Interviewer: The starting design is a 70-residue minibinder against an archaeal ArnR1-like winged helix-turn-helix domain-containing protein.

Target: MLYKKKHDKVPYRSYNDLKRLVLYALMKLVKKAKGSCVTFTSKKIAITAGLPVQPILLTVIRDILDGLCDNKLILRYSKSSHGIKYMIVSTSPLWKYLKSLSDFQEVEVYKIEKIGEVAISTK

Starting binder: SVFDNIEKKDLEELKVAAVEVLKRFGEKFGVDKIYEDGITYQDLVNLLDKYYKNGEIEKYRFAIKLLLQQ

Backbone model:
Amino acid sequence: MLYKKKHDKVPYRSYNDLKRLVLYALMKLVKKAKGSCVTFTSKKIAITAGLPVQPILLTVIRDILDGLCDNKLILRYSKSSHGIKYMIVSTSPLWKYLKSLSDFQEVEVYKIEKIGEVAISTK
Amino acid sequence: SVFDNIEKKDLEELKVAAVEVLKRFGEKFGVDKIYEDGITYQDLVNLLDKYYKNGEIEKYRFAIKLLLQQ
Repeated sequence: MLYKKKHDKVPYRSYNDLKRLVLYALMKLVKKAKGSCVTFTSKKIAITAGLPVQPILLTVIRDILDGLCDNKLILRYSKSSHGIKYMIVSTSPLWKYLKSLSDFQEVEVYKIEKIGEVAISTK
Repeated sequence: SVFDNIEKKDLEELKVAAVEVLKRFGEKFGVDKIYEDGITYQDLVNLLDKYYKNGEIEKYRFAIKLLLQQ
């Protein structure tokens, strides 16, 4: 008898692993963008990454996105009863990095952190 | 600190503390220690999510405090 597989969500092992998955989701959104900006919520990130849509996990994802805002790599676009909507623009060094990755390259978290350090210091 | 007055925090305030604990979890012991007990990082997120969703504030507070001492 064949076991029916019930795992349809991407597993994660740590906060740093979630950062990688969030950035990978953001890469997918940027690569599909037709224009010069993309908007997203923590929920859109979770869905794109194949992560569960859970209140606590969405709040962890928001913490990761807020860190990217603090490094001026993305912006808070709006606030509503449905939460914070974030935006990344094509002039962001994060957009340029993510756009440059091939379909088979993994997002490297340490490079994002280095990009953020340069972005803050040049402002 | 987000951990100040944890005994008096309501459910939404505890969510901030929960995220900080989840951010720090494993820094001292590494991912491999999680598997020693058969509990994964994801199991922990799911447990805290369950307590938050169900409004089980005393279990939620207790779990956060326990993890903070890891």

How does it sit?

Designer: Binder helix 1 lies against target Tyr15, Ile56, Thr59, Val60 and Asp63. Helix 3 spans target Tyr12 to Tyr15 and Gln54 to Leu57. Every structure and binding change here is a computed prediction, not a measurement.

Interviewer: In binder helix 3, glutamine 42 goes to methionine and asparagine 46 to glutamate. The originals hydrogen-bond to the target's Tyr12 backbone and Gln54, respectively. What happens to the bound state?

Designer: It is predicted to be destabilised. Met42 touches target Lys9, Pro11 and Tyr12, and Glu46 forms a salt bridge with Lys9, apparently poor compensation for both lost hydrogen bonds. The starting design remains the parent sequence, the one we mutate.

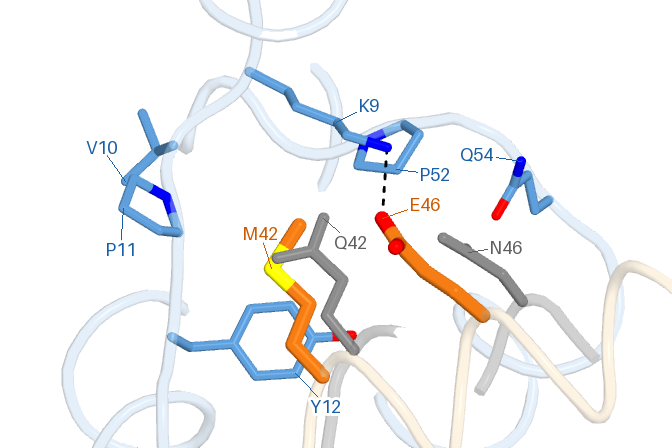
Glutamine 42 to methionine and asparagine 46 to glutamate near target Lys9, Tyr12 and Gln54, with old side chains gray, new ones orange and the target blue. Only one of the repeated predictions is pictured each time, with dashes for its possible hydrogen bonds; the text follows the consensus of the predictions, so the two can differ.

Interviewer: Same positions: glutamine 42 to leucine, asparagine 46 to threonine. Enhancing, neutral or detrimental?

Designer: Strongly detrimental in the prediction, with no reliable pose. Leucine's side chain cannot hydrogen-bond, and threonine may not reach target Gln54.

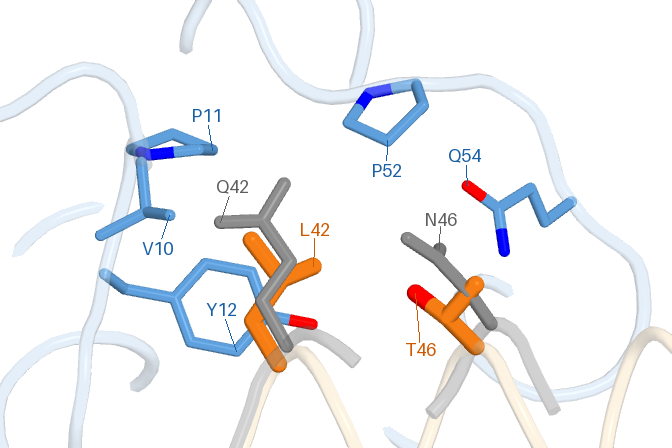
Glutamine 42 to leucine and asparagine 46 to threonine near target Tyr12 and Gln54.

Interviewer: In helix 1, lysine 15 to serine and valine 19 to threonine. Lys15 touches target Ile56 and Thr59; Val19 touches Thr59, Val60 and Asp63. Tighter or looser?

Designer: Much looser, by prediction, and the placement is uncertain. Both mutations remove hydrocarbon that probably covers this largely nonpolar patch.

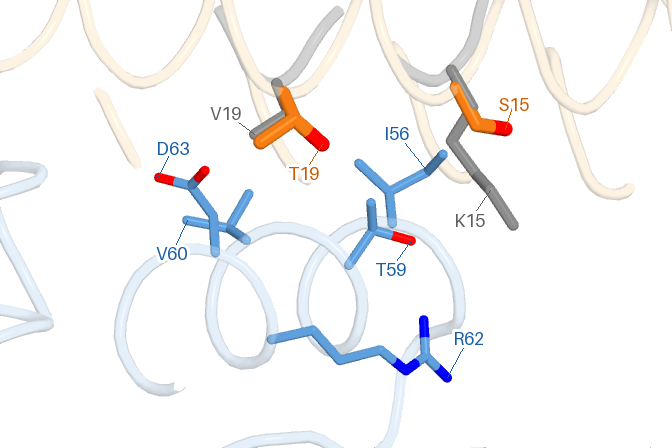
Lysine 15 to serine and valine 19 to threonine near target Ile56, Thr59 and Val60.

Interviewer: Valine 31 to isoleucine in helix 2, and isoleucine 57 to glutamate in helix 4. Neither original consistently touches the target. How does the bound state fare?

Designer: It is computed to be greatly destabilised, without a dependable pose. The contacts don't explain why.

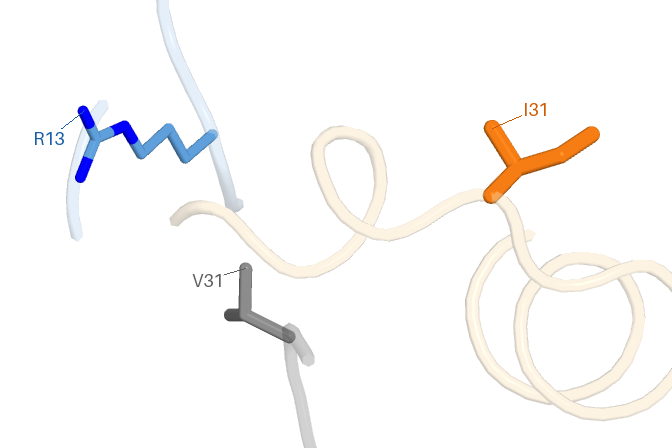
Valine 31 to isoleucine, overlaid on the parent's pose, near target Arg13.

Interviewer: In helix 3, valine 45 to isoleucine and lysine 53 to glutamate. Val45 touches target Tyr12 and Leu57, and Lys53 touches Pro55. How would you classify this candidate?

Designer: Detrimental to predicted affinity. Both positions keep their partners, so the added bulk or reversed charge may be responsible.

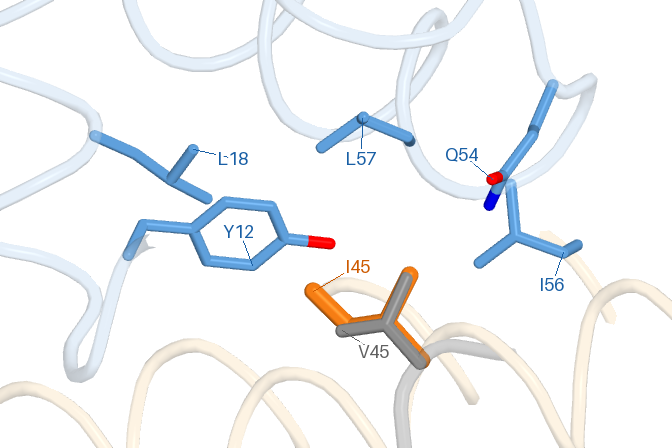
Valine 45 to isoleucine near target Tyr12 and Leu57.

Interviewer: Glutamine 42 to tryptophan, and aspartate 49 to glutamine, also in helix 3. The originals hydrogen-bond to the target backbone at Tyr12 and Ile56, respectively. Tighter or looser?

Designer: Far looser in the model, which settles on no clear pose. Larger side chains may spoil the geometry of those bonds.

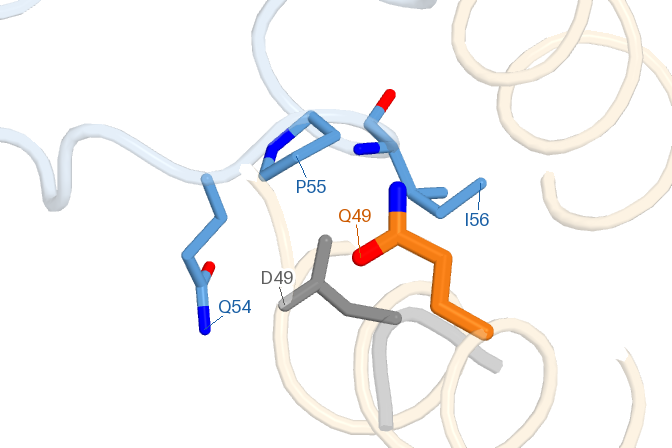
Aspartate 49 to glutamine, overlaid on the parent's pose, near target Gln54, Pro55 and Ile56.

Interviewer: Lysine 15 to histidine, beside target Ile56, and lysine 23 to phenylalanine. Lys23, in helix 1, touches target Tyr15 and forms a salt bridge with Asp63. What about the bound state?

Designer: Severely destabilised, the prediction says, with no trustworthy placement. Phenylalanine cannot make that salt bridge, and histidine may pack less adaptably than lysine.

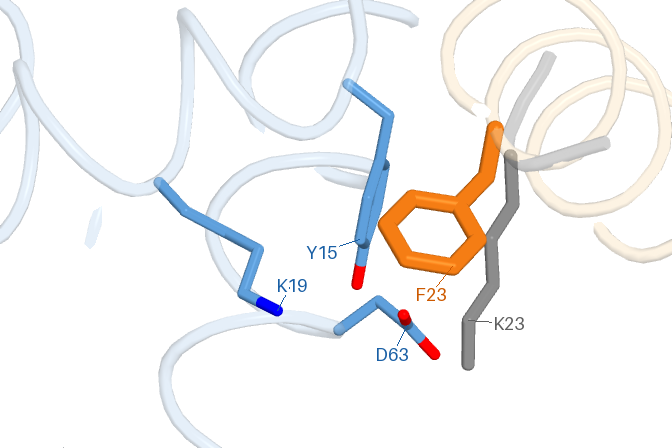
Lysine 23 to phenylalanine, overlaid on the parent's pose, near target Tyr15 and Asp63.

Interviewer: Valine 19 to asparagine and asparagine 46 to threonine, at the contacts with target Val60 and Gln54. What is the effect on affinity?

Designer: Predicted to be highly detrimental, and the pose is unresolved. A polar amide probably suits Val60 poorly, though Thr46 may contribute too.

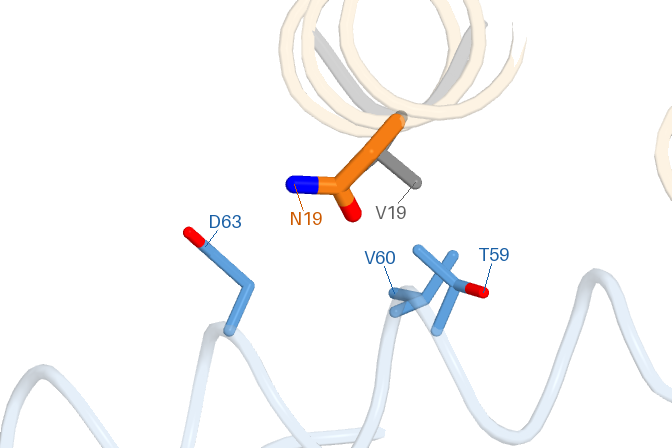
Valine 19 to asparagine near target Thr59, Val60 and Asp63.

Interviewer: Lysine 23 to leucine, opposite target Asp63, and leucine 48 to asparagine. Leu48, in helix 3, only grazes target Ile56. Tighter or looser?

Designer: Modelled as much looser, without a convincing pose. Removing the charge at 23 and the hydrophobic side chain at 48 could each hurt.

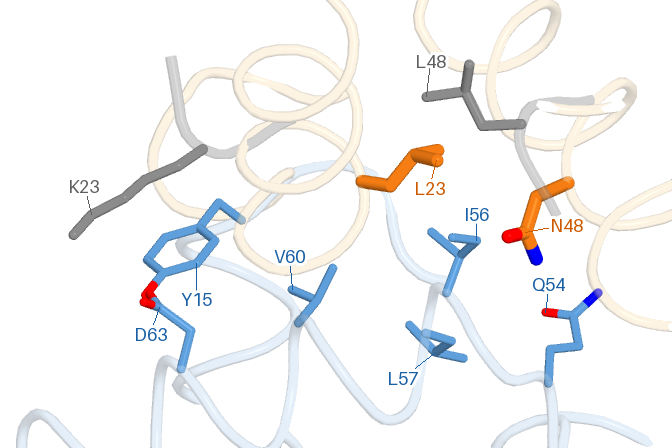
Lysine 23 to leucine and leucine 48 to asparagine, overlaid on the parent's pose, near target Ile56 and Asp63.

Interviewer: Alanine 18 to serine in helix 1, and tyrosine 41 to phenylalanine in helix 3. Ala18 has no regular target contact; Tyr41 lies against target Tyr12 through Tyr15. How does the bound state respond?

Designer: It is predicted to be stabilised, and this becomes the parent sequence. Ser18 brushes target Ile56. Phe41 packs against Tyr12, Ser14 and Tyr15, and its backbone hydrogen-bonds to Arg13's. Binder Thr40 also meets Arg13, while Val45 leaves Tyr12. The ring may sit better without its hydroxyl, but neither mutation is tested alone.

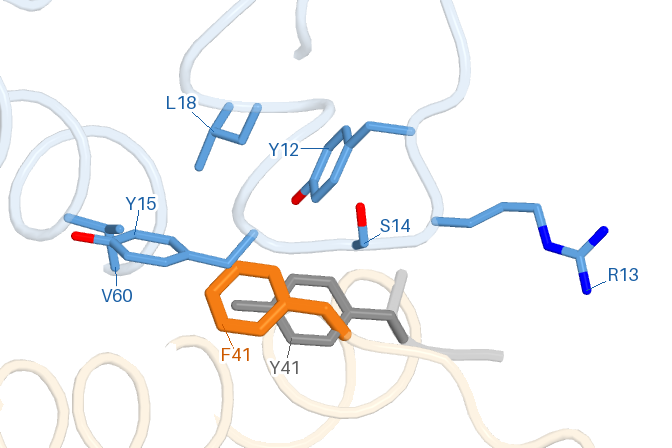
Tyrosine 41 to phenylalanine near target Tyr12, Arg13, Ser14 and Tyr15.

Interviewer: Isoleucine 39 to valine, in a loop without steady target contact, and leucine 48 to phenylalanine, which changes a residue now resting on target Ile56. Enhancing, neutral or detrimental?

Designer: Enhancing, as computed, so both mutations join the parent sequence. Phe48 stays on Ile56, and Val39 makes no lasting contact. Binder Tyr35 gains target Arg13, while Val19 loses Asp63. The larger ring may cover Ile56 better, though Val39 could matter indirectly.

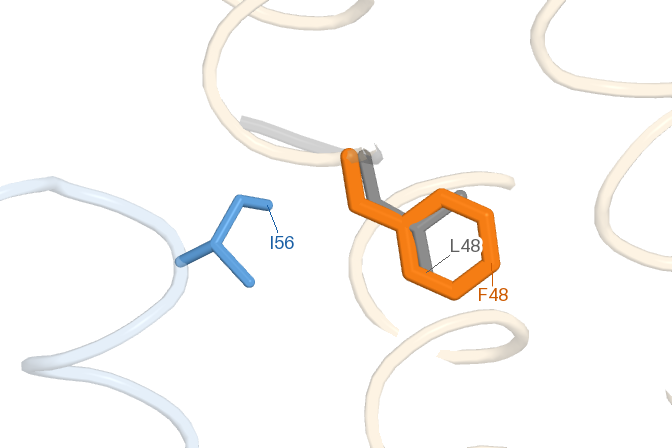
Leucine 48 to phenylalanine beside target Ile56.

Interviewer: In helix 1, lysine 15 to aspartate and glutamate 27 to aspartate. The originals now touch target Ile56 and Tyr15, respectively. Tighter or looser?

Designer: Far looser in the prediction, and the binder shifts. Asp15 just grazes target Arg13, Asp27 loses contact, and binder Val19 leaves target Thr59 and Val60. The shorter side chains probably cannot hold helix 1 in place.

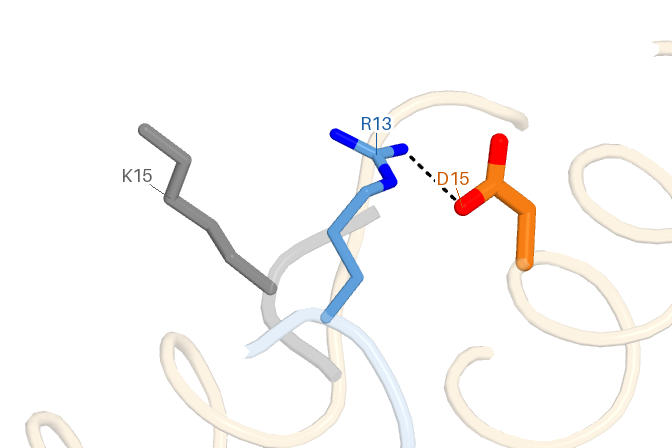
Lysine 15 to aspartate near target Arg13, with the parent overlaid on the candidate's pose.

Interviewer: Valine 31 to glutamate and aspartate 49 to asparagine. Val31 now touches target Ser14; Asp49 touches Gln54 and bonds to Ile56's backbone. What becomes of the bound state?

Designer: The model has it destabilised. The pose moves, both positions disengage, and binder Tyr35 and Thr40 leave target Arg13. A charge may fit poorly where valine packed.

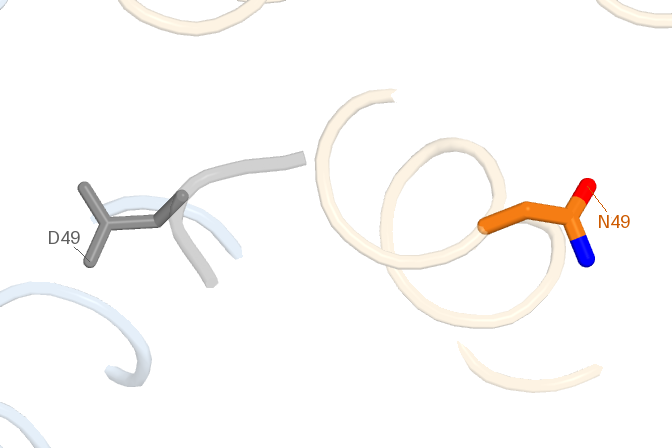
Aspartate 49 to asparagine, with the parent overlaid on the candidate's pose and no target residue within drawing range.

Interviewer: Lysine 15 to glutamine with aspartate 49 to asparagine, both at contacts with target Ile56. Your classification?

Designer: Strongly detrimental to predicted affinity. Both keep their contacts, and Gln15 adds a hydrogen bond to target Thr59. However, binder Tyr35 loses target Arg13 and Lys53 loses Pro55. Those losses, or the missing charges, may outweigh the new bond.

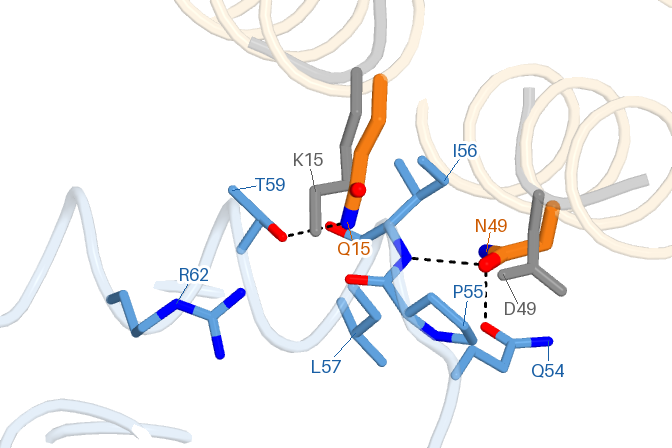
Lysine 15 to glutamine and aspartate 49 to asparagine near target Gln54, Ile56 and Thr59.

Interviewer: Aspartate 49 to asparagine again, with glutamate 7 to aspartate in a loop that makes no steady target contact. Tighter or looser?

Designer: Looser, by prediction, with contacts unchanged. Aspartate's charge may make it the better acceptor for the target backbone, though Asp7 cannot be excluded as the cause.

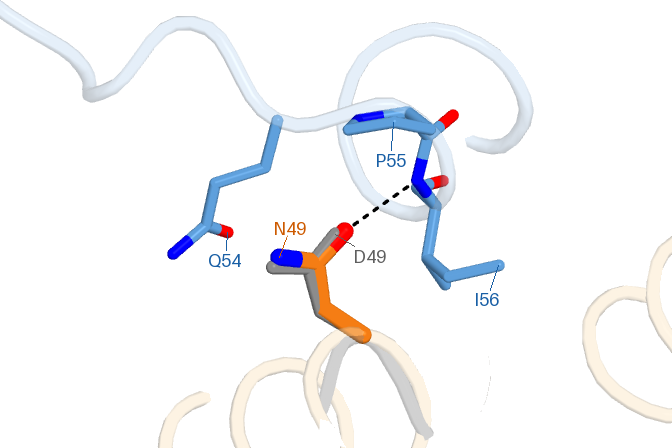
Aspartate 49 to asparagine near target Gln54, Pro55 and Ile56.

Interviewer: Lysine 15 to glutamine, at target Ile56, with glycine 26 to alanine. Gly26, in helix 1, skims target Tyr15. And the bound state?

Designer: Computed to be destabilised. Gln15 again bonds to target Thr59. Ala26 packs against Tyr15, but binder Lys23 and Glu27 lose that ring, and Tyr35 loses target Arg13. The added methyl may crowd out better contacts.

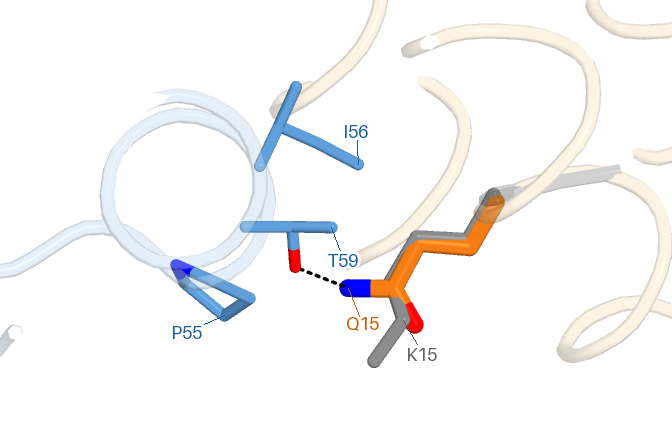
Lysine 15 to glutamine near target Ile56 and Thr59.

Interviewer: Glycine 26 to asparagine and phenylalanine 41 to alanine, both at contacts with target Tyr15. Enhancing, neutral or detrimental?

Designer: Severely detrimental in the model, leaving no credible pose. Removing the ring probably empties a central packing site, and asparagine may crowd Tyr15.

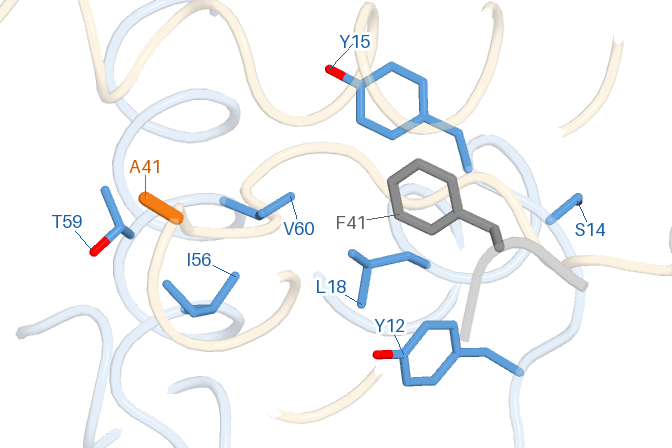
Phenylalanine 41 to alanine, overlaid on the parent's pose, near target Tyr12, Ser14 and Tyr15.

Interviewer: Glycine 26 to alanine, next to target Tyr15, and phenylalanine 48 back to leucine, on target Ile56. Tighter or looser?

Designer: Much looser, as predicted. Ala26 only brushes Tyr15 and Leu48 keeps Ile56, while binder Glu27 loses Tyr15 and Tyr35 loses target Arg13. That fits a benefit from Phe48, but both losses also occur in the other Ala26 candidate.

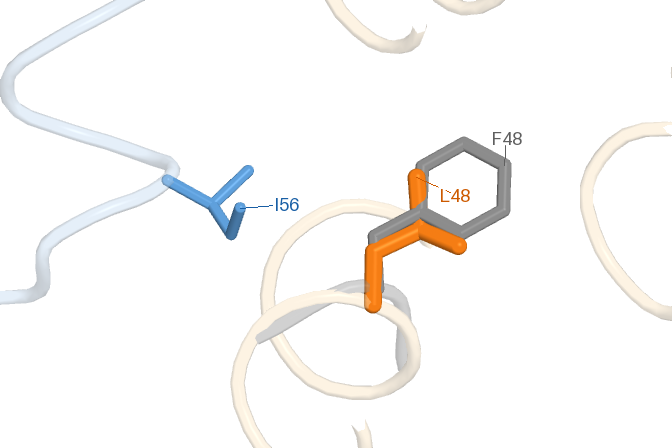
Phenylalanine 48 to leucine beside target Ile56.

Interviewer: Which design comes out best overall?

Designer: The parent sequence carrying Ser18, Val39, Phe41 and Phe48. It is predicted to bind far better than the start, with a confidently modelled interface.

Final binder: SVFDNIEKKDLEELKVASVEVLKRFGEKFGVDKIYEDGVTFQDLVNLFDKYYKNGEIEKYRFAIKLLLQQ

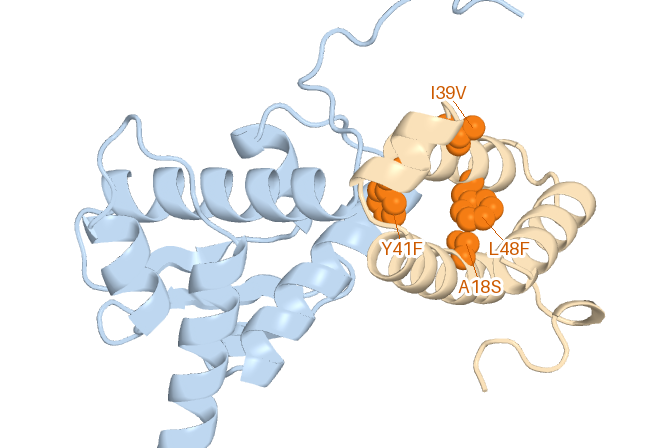
The final complex, with the target pale blue, the binder pale orange and side chains differing from the start as orange spheres.

Interviewer: What does this target want from a binder?

Designer: The predictions favor nonpolar packing flanked by well-placed polar groups. Binder Phe41 sits against target Tyr12, Ser14 and Tyr15, Phe48 and Tyr52 cover Ile56, and valines 19, 31 and 45 meet Val60, Ser14 and Leu57. Binder Gln42 and Asp49 hydrogen-bond to the target backbone, Asn46 to Gln54, and Tyr35 to Arg13. Long lysines suit position 15, over target Ile56, and position 23, paired with Asp63.

They disfavor polar replacements at 19 or 48, losing the ring at 41, enlarging Gly26, and removing the charges at 15, 23 or 49. Since mutations come in pairs, each individual preference remains an inference.